The binder covered a patch of β-strands, loops and a short helix on a lipocalin/cytosolic fatty-acid binding domain-containing protein from monotremes, a surface where aromatic and aliphatic side chains lie among arginines and lysines. All structures and shifts in binding described here were computed, and none was measured.

Target sequence: MKTTLLCIGLTLFCSRARADVPVQPDFQPDKFQGRWYVVGLAVSSAPVEGGSFKMYATTYRLLPDQSFNVTSTLLRGERCDKWVRTFVRKDRPGRLTLGNVGAYGVKDYTVSVMETNYEEYSIVHFKKVVADKTFYKITLYGRTKELRPELKERFVRVAKEQGLKDDHVGFLPKVDKCIDED

Starting binder: GPPGSISFQEYLLRVAAAKTKEEIFKAAADYDDYDRKKYEKLSPEELRTQFIVEGPNPKSGISFLQVD

The predicted pose of the binder on its target:
Amino acid sequence: MKTTLLCIGLTLFCSRARADVPVQPDFQPDKFQGRWYVVGLAVSSAPVEGGSFKMYATTYRLLPDQSFNVTSTLLRGERCDKWVRTFVRKDRPGRLTLGNVGAYGVKDYTVSVMETNYEEYSIVHFKKVVADKTFYKITLYGRTKELRPELKERFVRVAKEQGLKDDHVGFLPKVDKCIDED
Amino acid sequence: GPPGSISFQEYLLRVAAAKTKEEIFKAAADYDDYDRKKYEKLSPEELRTQFIVEGPNPKSGISFLQVD
Repeated sequence: MKTTLLCIGLTLFCSRARADVPVQPDFQPDKFQGRWYVVGLAVSSAPVEGGSFKMYATTYRLLPDQSFNVTSTLLRGERCDKWVRTFVRKDRPGRLTLGNVGAYGVKDYTVSVMETNYEEYSIVHFKKVVADKTFYKITLYGRTKELRPELKERFVRVAKEQGLKDDHVGFLPKVDKCIDED
Repeated sequence: GPPGSISFQEYLLRVAAAKTKEEIFKAAADYDDYDRKKYEKLSPEELRTQFIVEGPNPKSGISFLQVD
């Protein structure tokens, strides 16, 4: 066994250049379920401008096959809009991909639940590859529309550590229509 | 139909499945108020990518980049 580990010592250069986005240890899909408000947003391709992006809600429901049915509800103009998709487990709990990703013209799609205390907040990372370009998004999810300042400061630090520019990180104006409904 | 005639989900599916630039522009017109002239010179694939990722009006709409 130890000789095998030393022969797999060629895998020592697999030792941990950390290419991966961190994932919440012992991720609990059942506890992650329910409504999350998108309180904060960081986007690689554009500044986060007040008024252009508004708070929306995303609800995760665990399916029998352990994928998530994921429903976002959003105010678009004066209408309530809905976006429904499936997140399927990728290589570990807390790392997911978009079900039927090819139907949307996307080459690669990776969701990483970076950290969560399940009852209050989560920070979730999204990587998308479209037409040989890579796009990154990080969301600060809240169980409520307001989060304590320490969590907002945490989000800014996490976004910066992931390489997002300062003006590409922001907090979204609250919305009282569409996003509180089941 | 007029802007707002289709949902974000229907918009994405139509743009991804479209075979021509005109089909892509039609989906956008049904979805949001936008300036078609900004996009007229894009190739079909460039147009598809732009409209999937950022949408036809990045300042007023919902985009795949923002939501997902």

In this 68-residue minibinder, the first helix lay against the target's Trp83 and Tyr104, the second met its Arg76, and the third reached its Val130 and Phe135. The binder's C-terminal tail ran among the target's Tyr56, Trp83, Tyr109, Lys128 and Lys137. Each step was made on the running best and compared with it, and changes were carried forward only if they improved on it.

Step 1 was D30E, which left predicted affinity about the same. Binder position 30, in the second helix, had no lasting contact with the target as either aspartate or the longer glutamate. The binder's Thr49 came away from the target's Val130 at no apparent cost, and the starting design remained the running best.

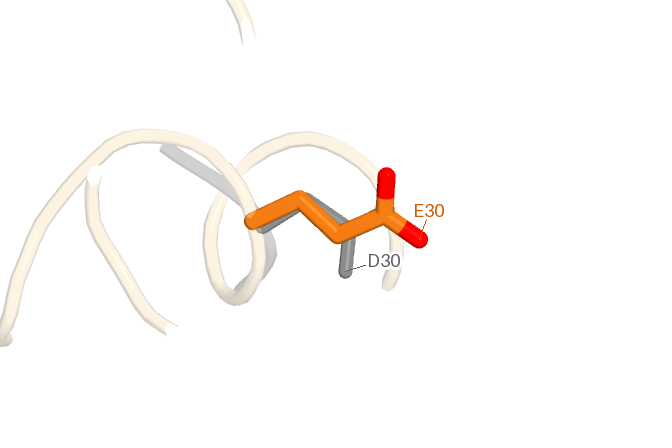
D30E, with the old side chain gray and the new one orange; target residues, blue in these close-ups, are too distant to appear here. Here and below, any dashes link polar atoms that lie close in one sampled model; a bond that most other predictions lack is treated as absent in the text.

Step 2, I6M, was expected to help and became the running best. Both isoleucine and methionine at this N-terminal loop position hydrogen-bonded to the target's Arg76 through their backbone, so the local contact did not explain the gain. The tail did rearrange: binder Phe64 picked up target Val130, binder Val67 made a backbone hydrogen bond to target Lys128, and binder Asp68 left target Trp83 and bonded to target Tyr56. The benefit may have come from this reseating.

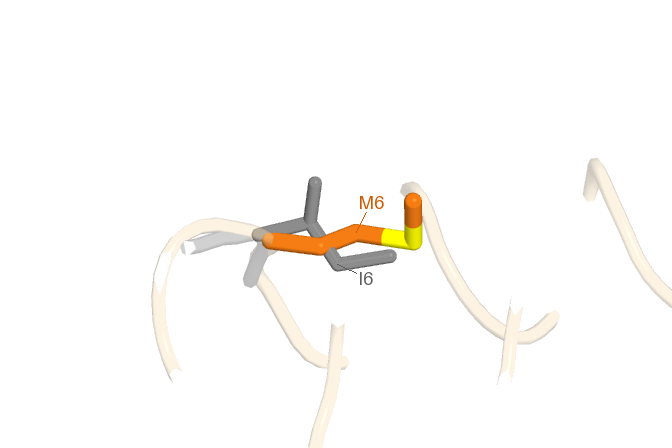
I6M in the binder's N-terminal loop, with no target residue near enough to draw.

With Y31E+I62E+D68S in step 3, predicted affinity was much lower. In the running best, the binder's Asp68 hydrogen-bonded to the target's Tyr56, Thr58 and Tyr141 and formed a salt bridge with its Lys137. The short, neutral serine sat by the target's Trp83 and Lys128 instead. Binder Glu62 gave up isoleucine's packing against target Leu74 and Arg76, while binder Glu31 traded tyrosine's contacts with that arginine for a salt bridge. The whole pose shifted too. The new charge pair apparently could not offset the losses, though no single change could be blamed.

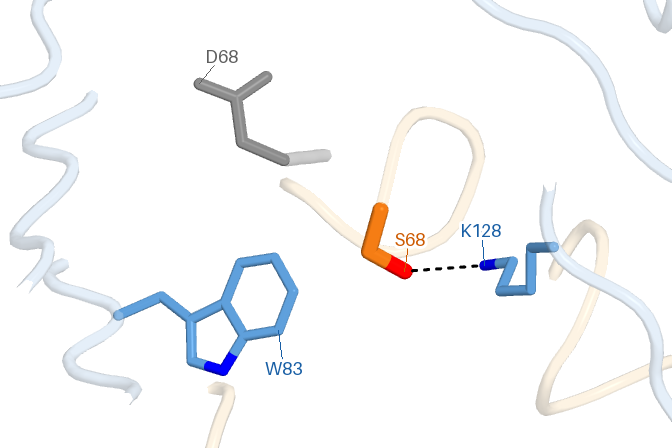
D68S near the target's Trp83 and Lys128, with the old binder superimposed on the new pose.

Step 4 repeated D30E, now alongside the binder's Met6, and made no real difference to predicted binding. Neither acid engaged the target, and the loss of a contact between binder Ile52 and target Gly105 seemed to matter little. The change was not kept.

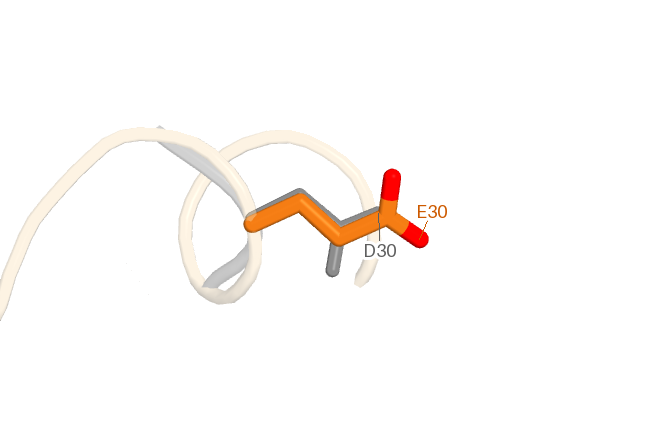
D30E in the binder's second helix, too far from the target for any of its residues to be shown.

K41N, in step 5, was expected to hurt. This binder loop position had no persistent target contact before or after losing its positive charge, so there was no direct explanation. Farther off, binder Thr49 gained packing against target Val130 and Ala131, while binder Phe64 lost both that valine and its backbone hydrogen bond to target Lys128, suggesting an indirect cost in the tail.

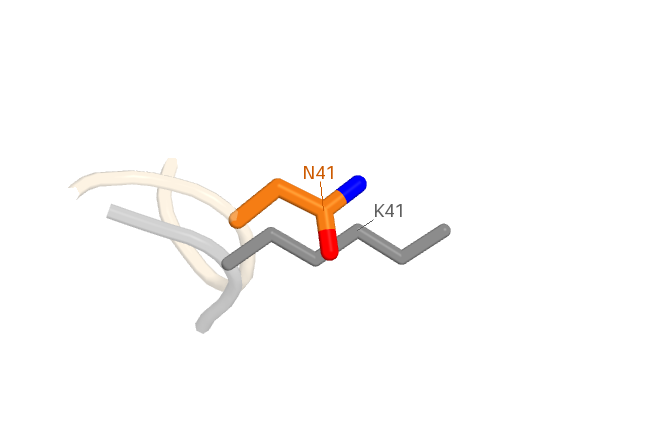
K41N in a binder loop, with no target residue within drawing range.

Step 6 combined M6R+S60A+D68Q, and predicted affinity fell. Binder Arg6 kept the backbone bond to target Arg76, and binder Ala60, in the tail, added one to target Ser52. Gln68 on the binder, however, merely rested against target Trp83, without aspartate's hydrogen bonds or salt bridge. A longer, neutral amide plausibly suited that site less well than a compact carboxylate, although the change was not tested alone.

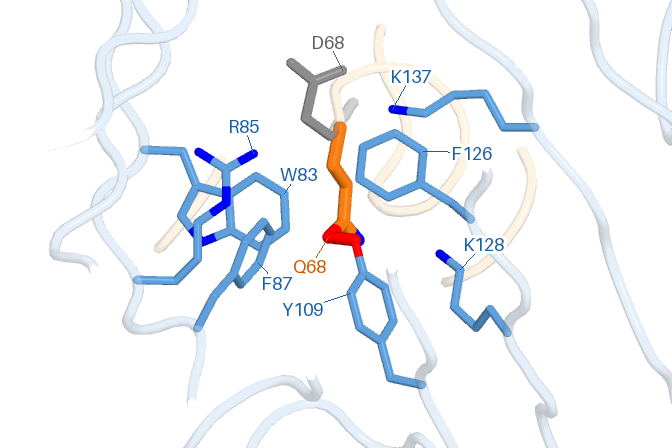
D68Q among target residues including Trp83, Arg85, Tyr109, Lys128 and Lys137.

In step 7, S7R lowered predicted affinity. The binder's Ser7, just ahead of the first helix, had only grazed the target's Arg76 and Asp81, whereas arginine reached the backbone of target Cys80 with a hydrogen bond. Meanwhile binder Phe64 lost its backbone bond to target Lys128 and its contact with target Val130. The new bond may have been worth less than what was disturbed elsewhere.

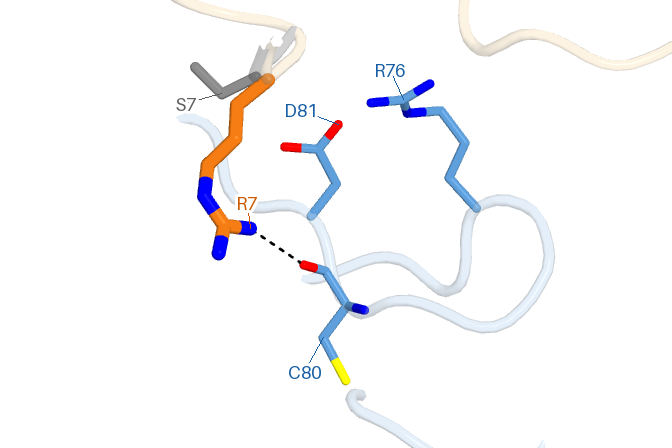
S7R beside the target's Arg76, Cys80 and Asp81.

Step 8 was L13F, a change expected to hurt. From the binder's first helix, leucine and phenylalanine both leaned on the target's Ala103 and Tyr104, so the ring added bulk without finding a new partner. Binder Ile52 and Phe64 also lost touch with target Gly105 and Val130, respectively, perhaps because the binder had to adjust around the larger residue.

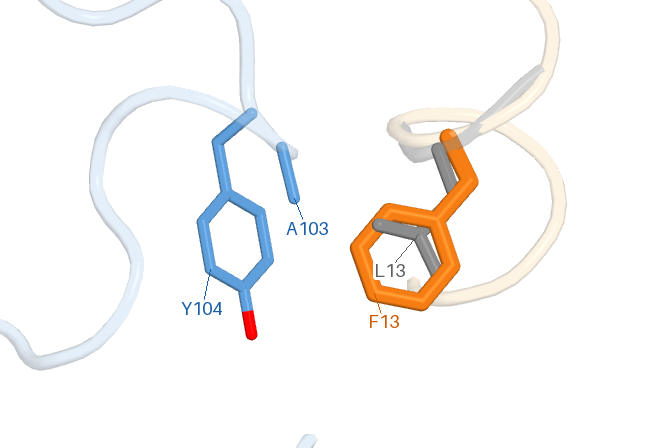
L13F next to the target's Ala103 and Tyr104.

Predicted affinity dropped sharply with Q9N+L13V+I62M in step 9. In the binder's first helix, Asn9 preserved glutamine's contacts with target Trp83 and Val84, but the shorter Val13 no longer reached target Ala103 or Tyr104. Binder Met62 kept target Leu74 and exchanged the target's Arg76 for its Asp81, Lys82 and Trp83. Binder Phe64 stopped packing against target Lys128 and Val130. Lost packing was a likely cause, despite a new salt bridge from binder Asp32 to target Arg76, but the changes could not be separated.

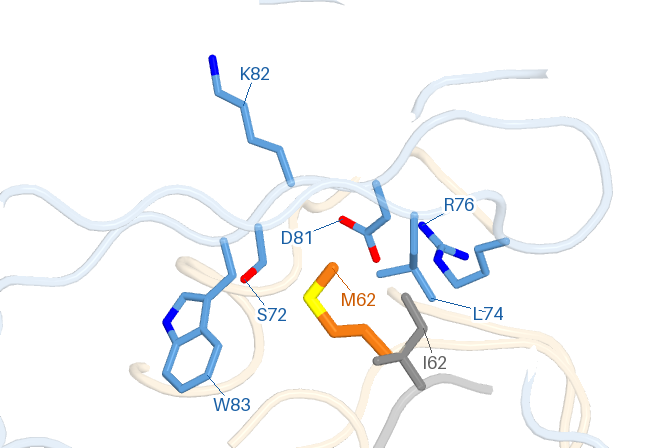
I62M with target residues including Leu74, Arg76, Asp81, Lys82 and Trp83.

Step 10 introduced L13W, and predicted affinity was lower. Tryptophan touched the target's Tyr104 but lost its Ala103, and binder Ile52 parted from target Gly105. Taken with phenylalanine and valine, this suggested that leucine had the right reach for the short target helix without the bulk of a rigid ring.

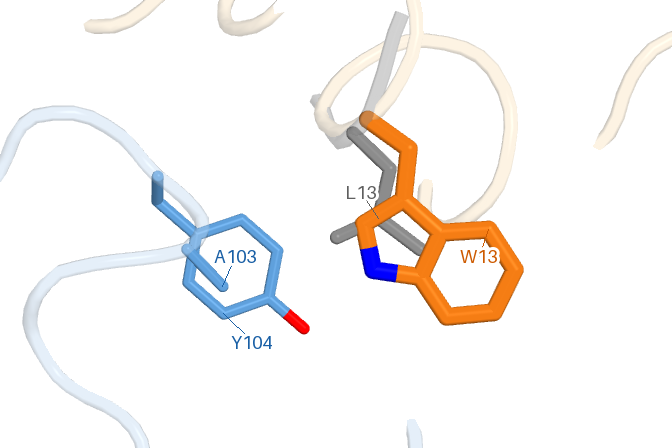
L13W alongside the target's Ala103 and Tyr104.

Q9V, the only change in step 11, was expected to hurt badly. The binder's Gln9 had both lain against target Trp83 and hydrogen-bonded to the backbone of target Val84. Valine kept the packing, but its side chain has no polar group to make that bond. The amide probably helped fasten the first helix to the target strand, and β-branched valine is also a poorer helix former.

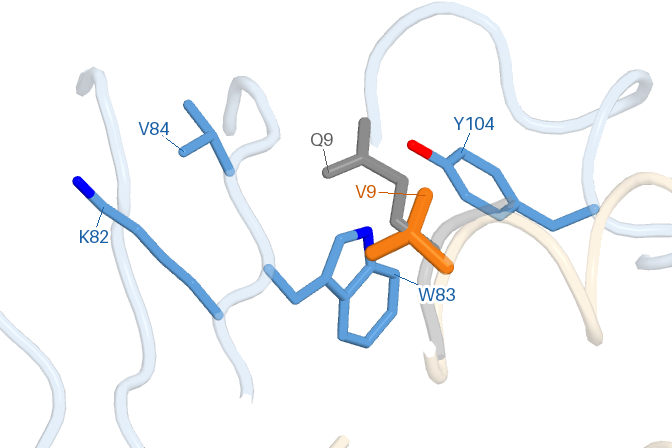
Q9V with the target's Lys82, Trp83, Val84 and Tyr104.

Step 12, Y31V, reduced predicted affinity. The backbone at this position in the binder's second helix still bonded to target Arg76, but the side chain no longer packed against it. An aromatic ring offers arginine a broad, flat face, and losing that face was the likely cost.

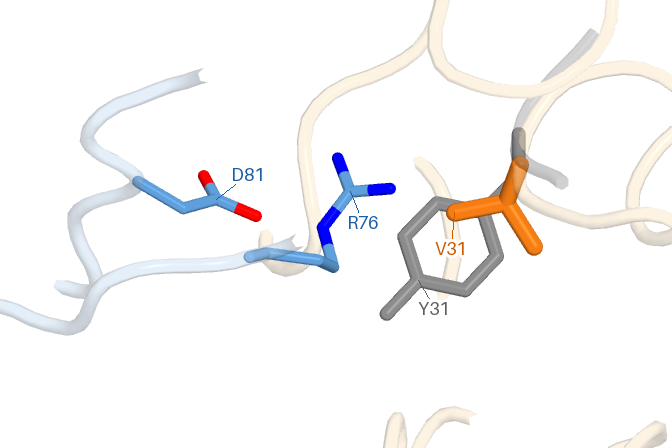
Y31V near the target's Arg76 and Asp81.

In step 13, A16S+F64V+V67A gave a far lower predicted affinity. Binder Ser16 still met target Tyr104, as alanine had. The binder's Phe64 had spanned the target's Trp83, Val106, Tyr109, Lys128 and Val130, of which valine retained only the lysine. Binder Ala67 stayed on target Trp83, but its backbone bonds moved from the target's Lys128 and Lys137 to its Ser72 and Arg85, and binder Asp68 lost hydrogen bonds to target Tyr56 and Thr58. The smaller side chains probably underfilled the site and let the tail slip, though their separate shares were unknown.

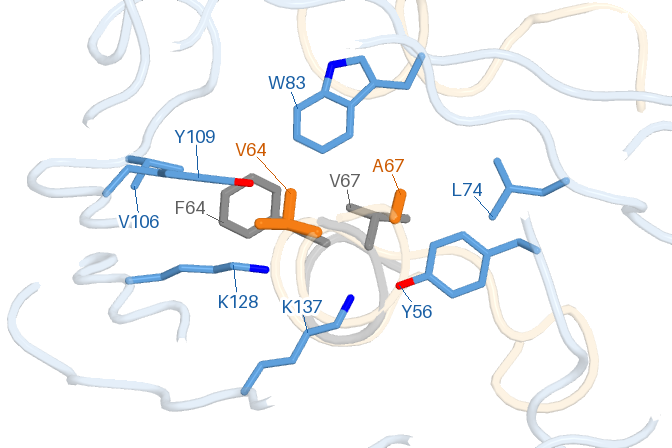
F64V and V67A among target residues including Trp83, Val106, Tyr109, Lys128 and Lys137.

Step 14 brought S5T+Y31F+V67G, which was expected to hurt a great deal. Binder position 5, in the N-terminal loop, still only brushed target Arg79, and binder Phe31 preserved tyrosine's contacts with target Arg76. The clearest difference was at binder Gly67, which lost valine's packing against target Trp83 and its backbone bonds to target Lys128 and Lys137. Glycine's flexibility may have loosened the tail, making it the leading suspect without isolating it.

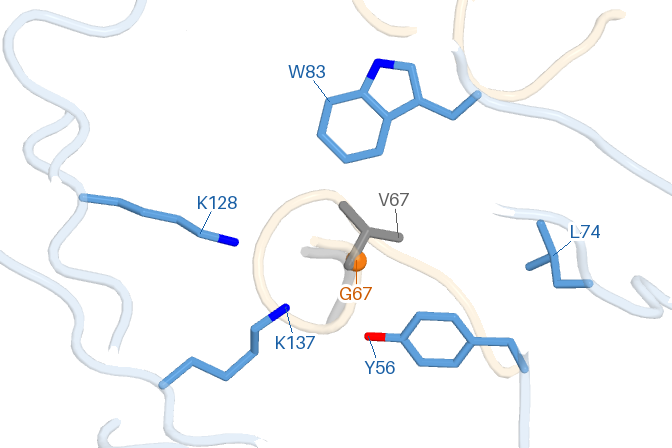
V67G with the target's Tyr56, Leu74, Trp83, Lys128 and Lys137.

With M6I+D30E+P44L in step 15, predicted affinity was higher, and all three changes entered the running best. The restored binder Ile6 kept the backbone bond to target Arg76, while binder positions 30 and 44 had no stable target contact before or after. The contacts therefore did not explain the gain. Replacing proline might have altered how the third helix formed, but P44L was never tried alone.

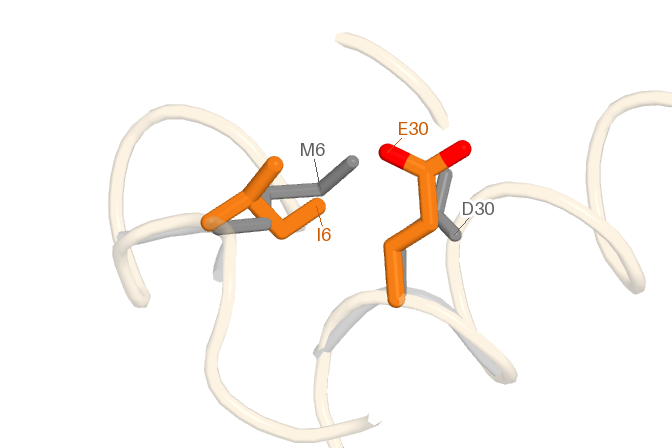
M6I and D30E on the binder, with no target residue close enough to show.

Step 16 was I6Q+A16N+D68E, and predicted affinity fell steeply. Binder Gln6 kept the backbone bond to target Arg76, and binder Asn16 added hydrogen bonds to the backbone of target Gly102, Ala103 and Gly105. Binder Glu68 kept aspartate's charge but left the target's Tyr56, Thr58, Phe126, Lys137 and Tyr141, settling against its Trp83 and Tyr109 with a salt bridge to its Arg85. An extra methylene may have been too much for the original site, although the other changes could have contributed.

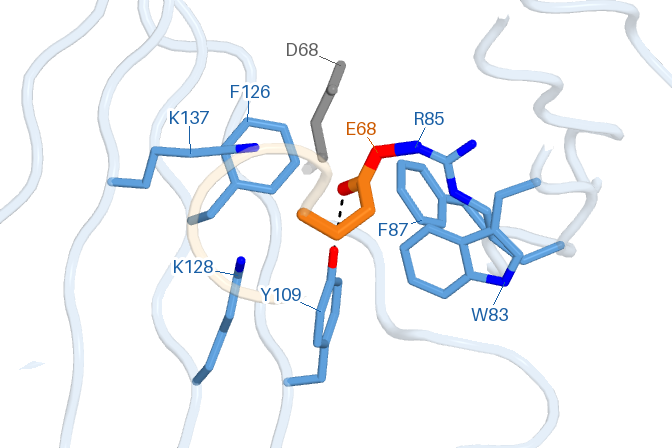
D68E amid target residues including Trp83, Arg85, Tyr109, Phe126 and Lys137.

The best design overall came from step 15, with a predicted affinity far above that of the start. Because position 6 had returned to isoleucine, it differed only by D30E+P44L, both away from direct contact with the target.

Final binder: GPPGSISFQEYLLRVAAAKTKEEIFKAAAEYDDYDRKKYEKLSLEELRTQFIVEGPNPKSGISFLQVD

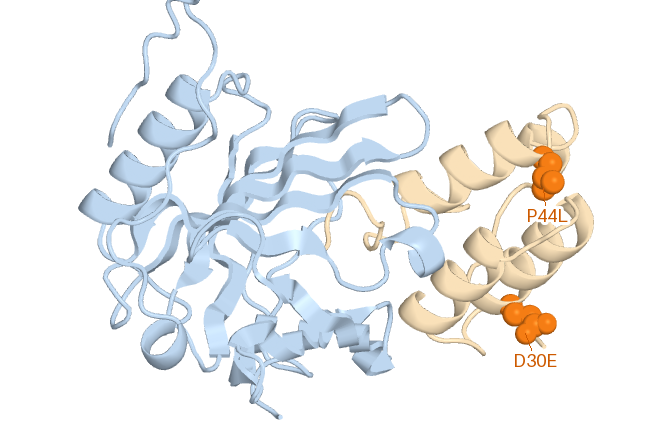
The whole final complex, with the target pale blue, the binder pale orange and the side chains changed by D30E+P44L as orange spheres.

On this target, the predictions favored a tail with well-fitted hydrophobic residues and a short acid at its end. That meant a large aromatic at binder position 64 between target Trp83, Val106, Tyr109, Lys128 and Val130, valine at 67 against target Trp83, and isoleucine at 62 against target Leu74 and Arg76. It also meant aspartate at binder position 68, paired with target Lys137 and hydrogen-bonded to target Tyr56, Thr58 and Tyr141. These tail preferences were all inferred from combined changes.

Single changes gave firmer support in the binder's helices, where the models preferred an amide at 9 for the backbone of target Val84, leucine at 13 for target Ala103 and Tyr104, and an aromatic ring at 31 for target Arg76. They argued against aromatic bulk at binder position 13, arginine at 7, smaller hydrophobic residues in the tail, and trading established contacts for new polar ones. Binder positions outside the interface also moved predicted affinity in both directions, so they could not be assumed neutral.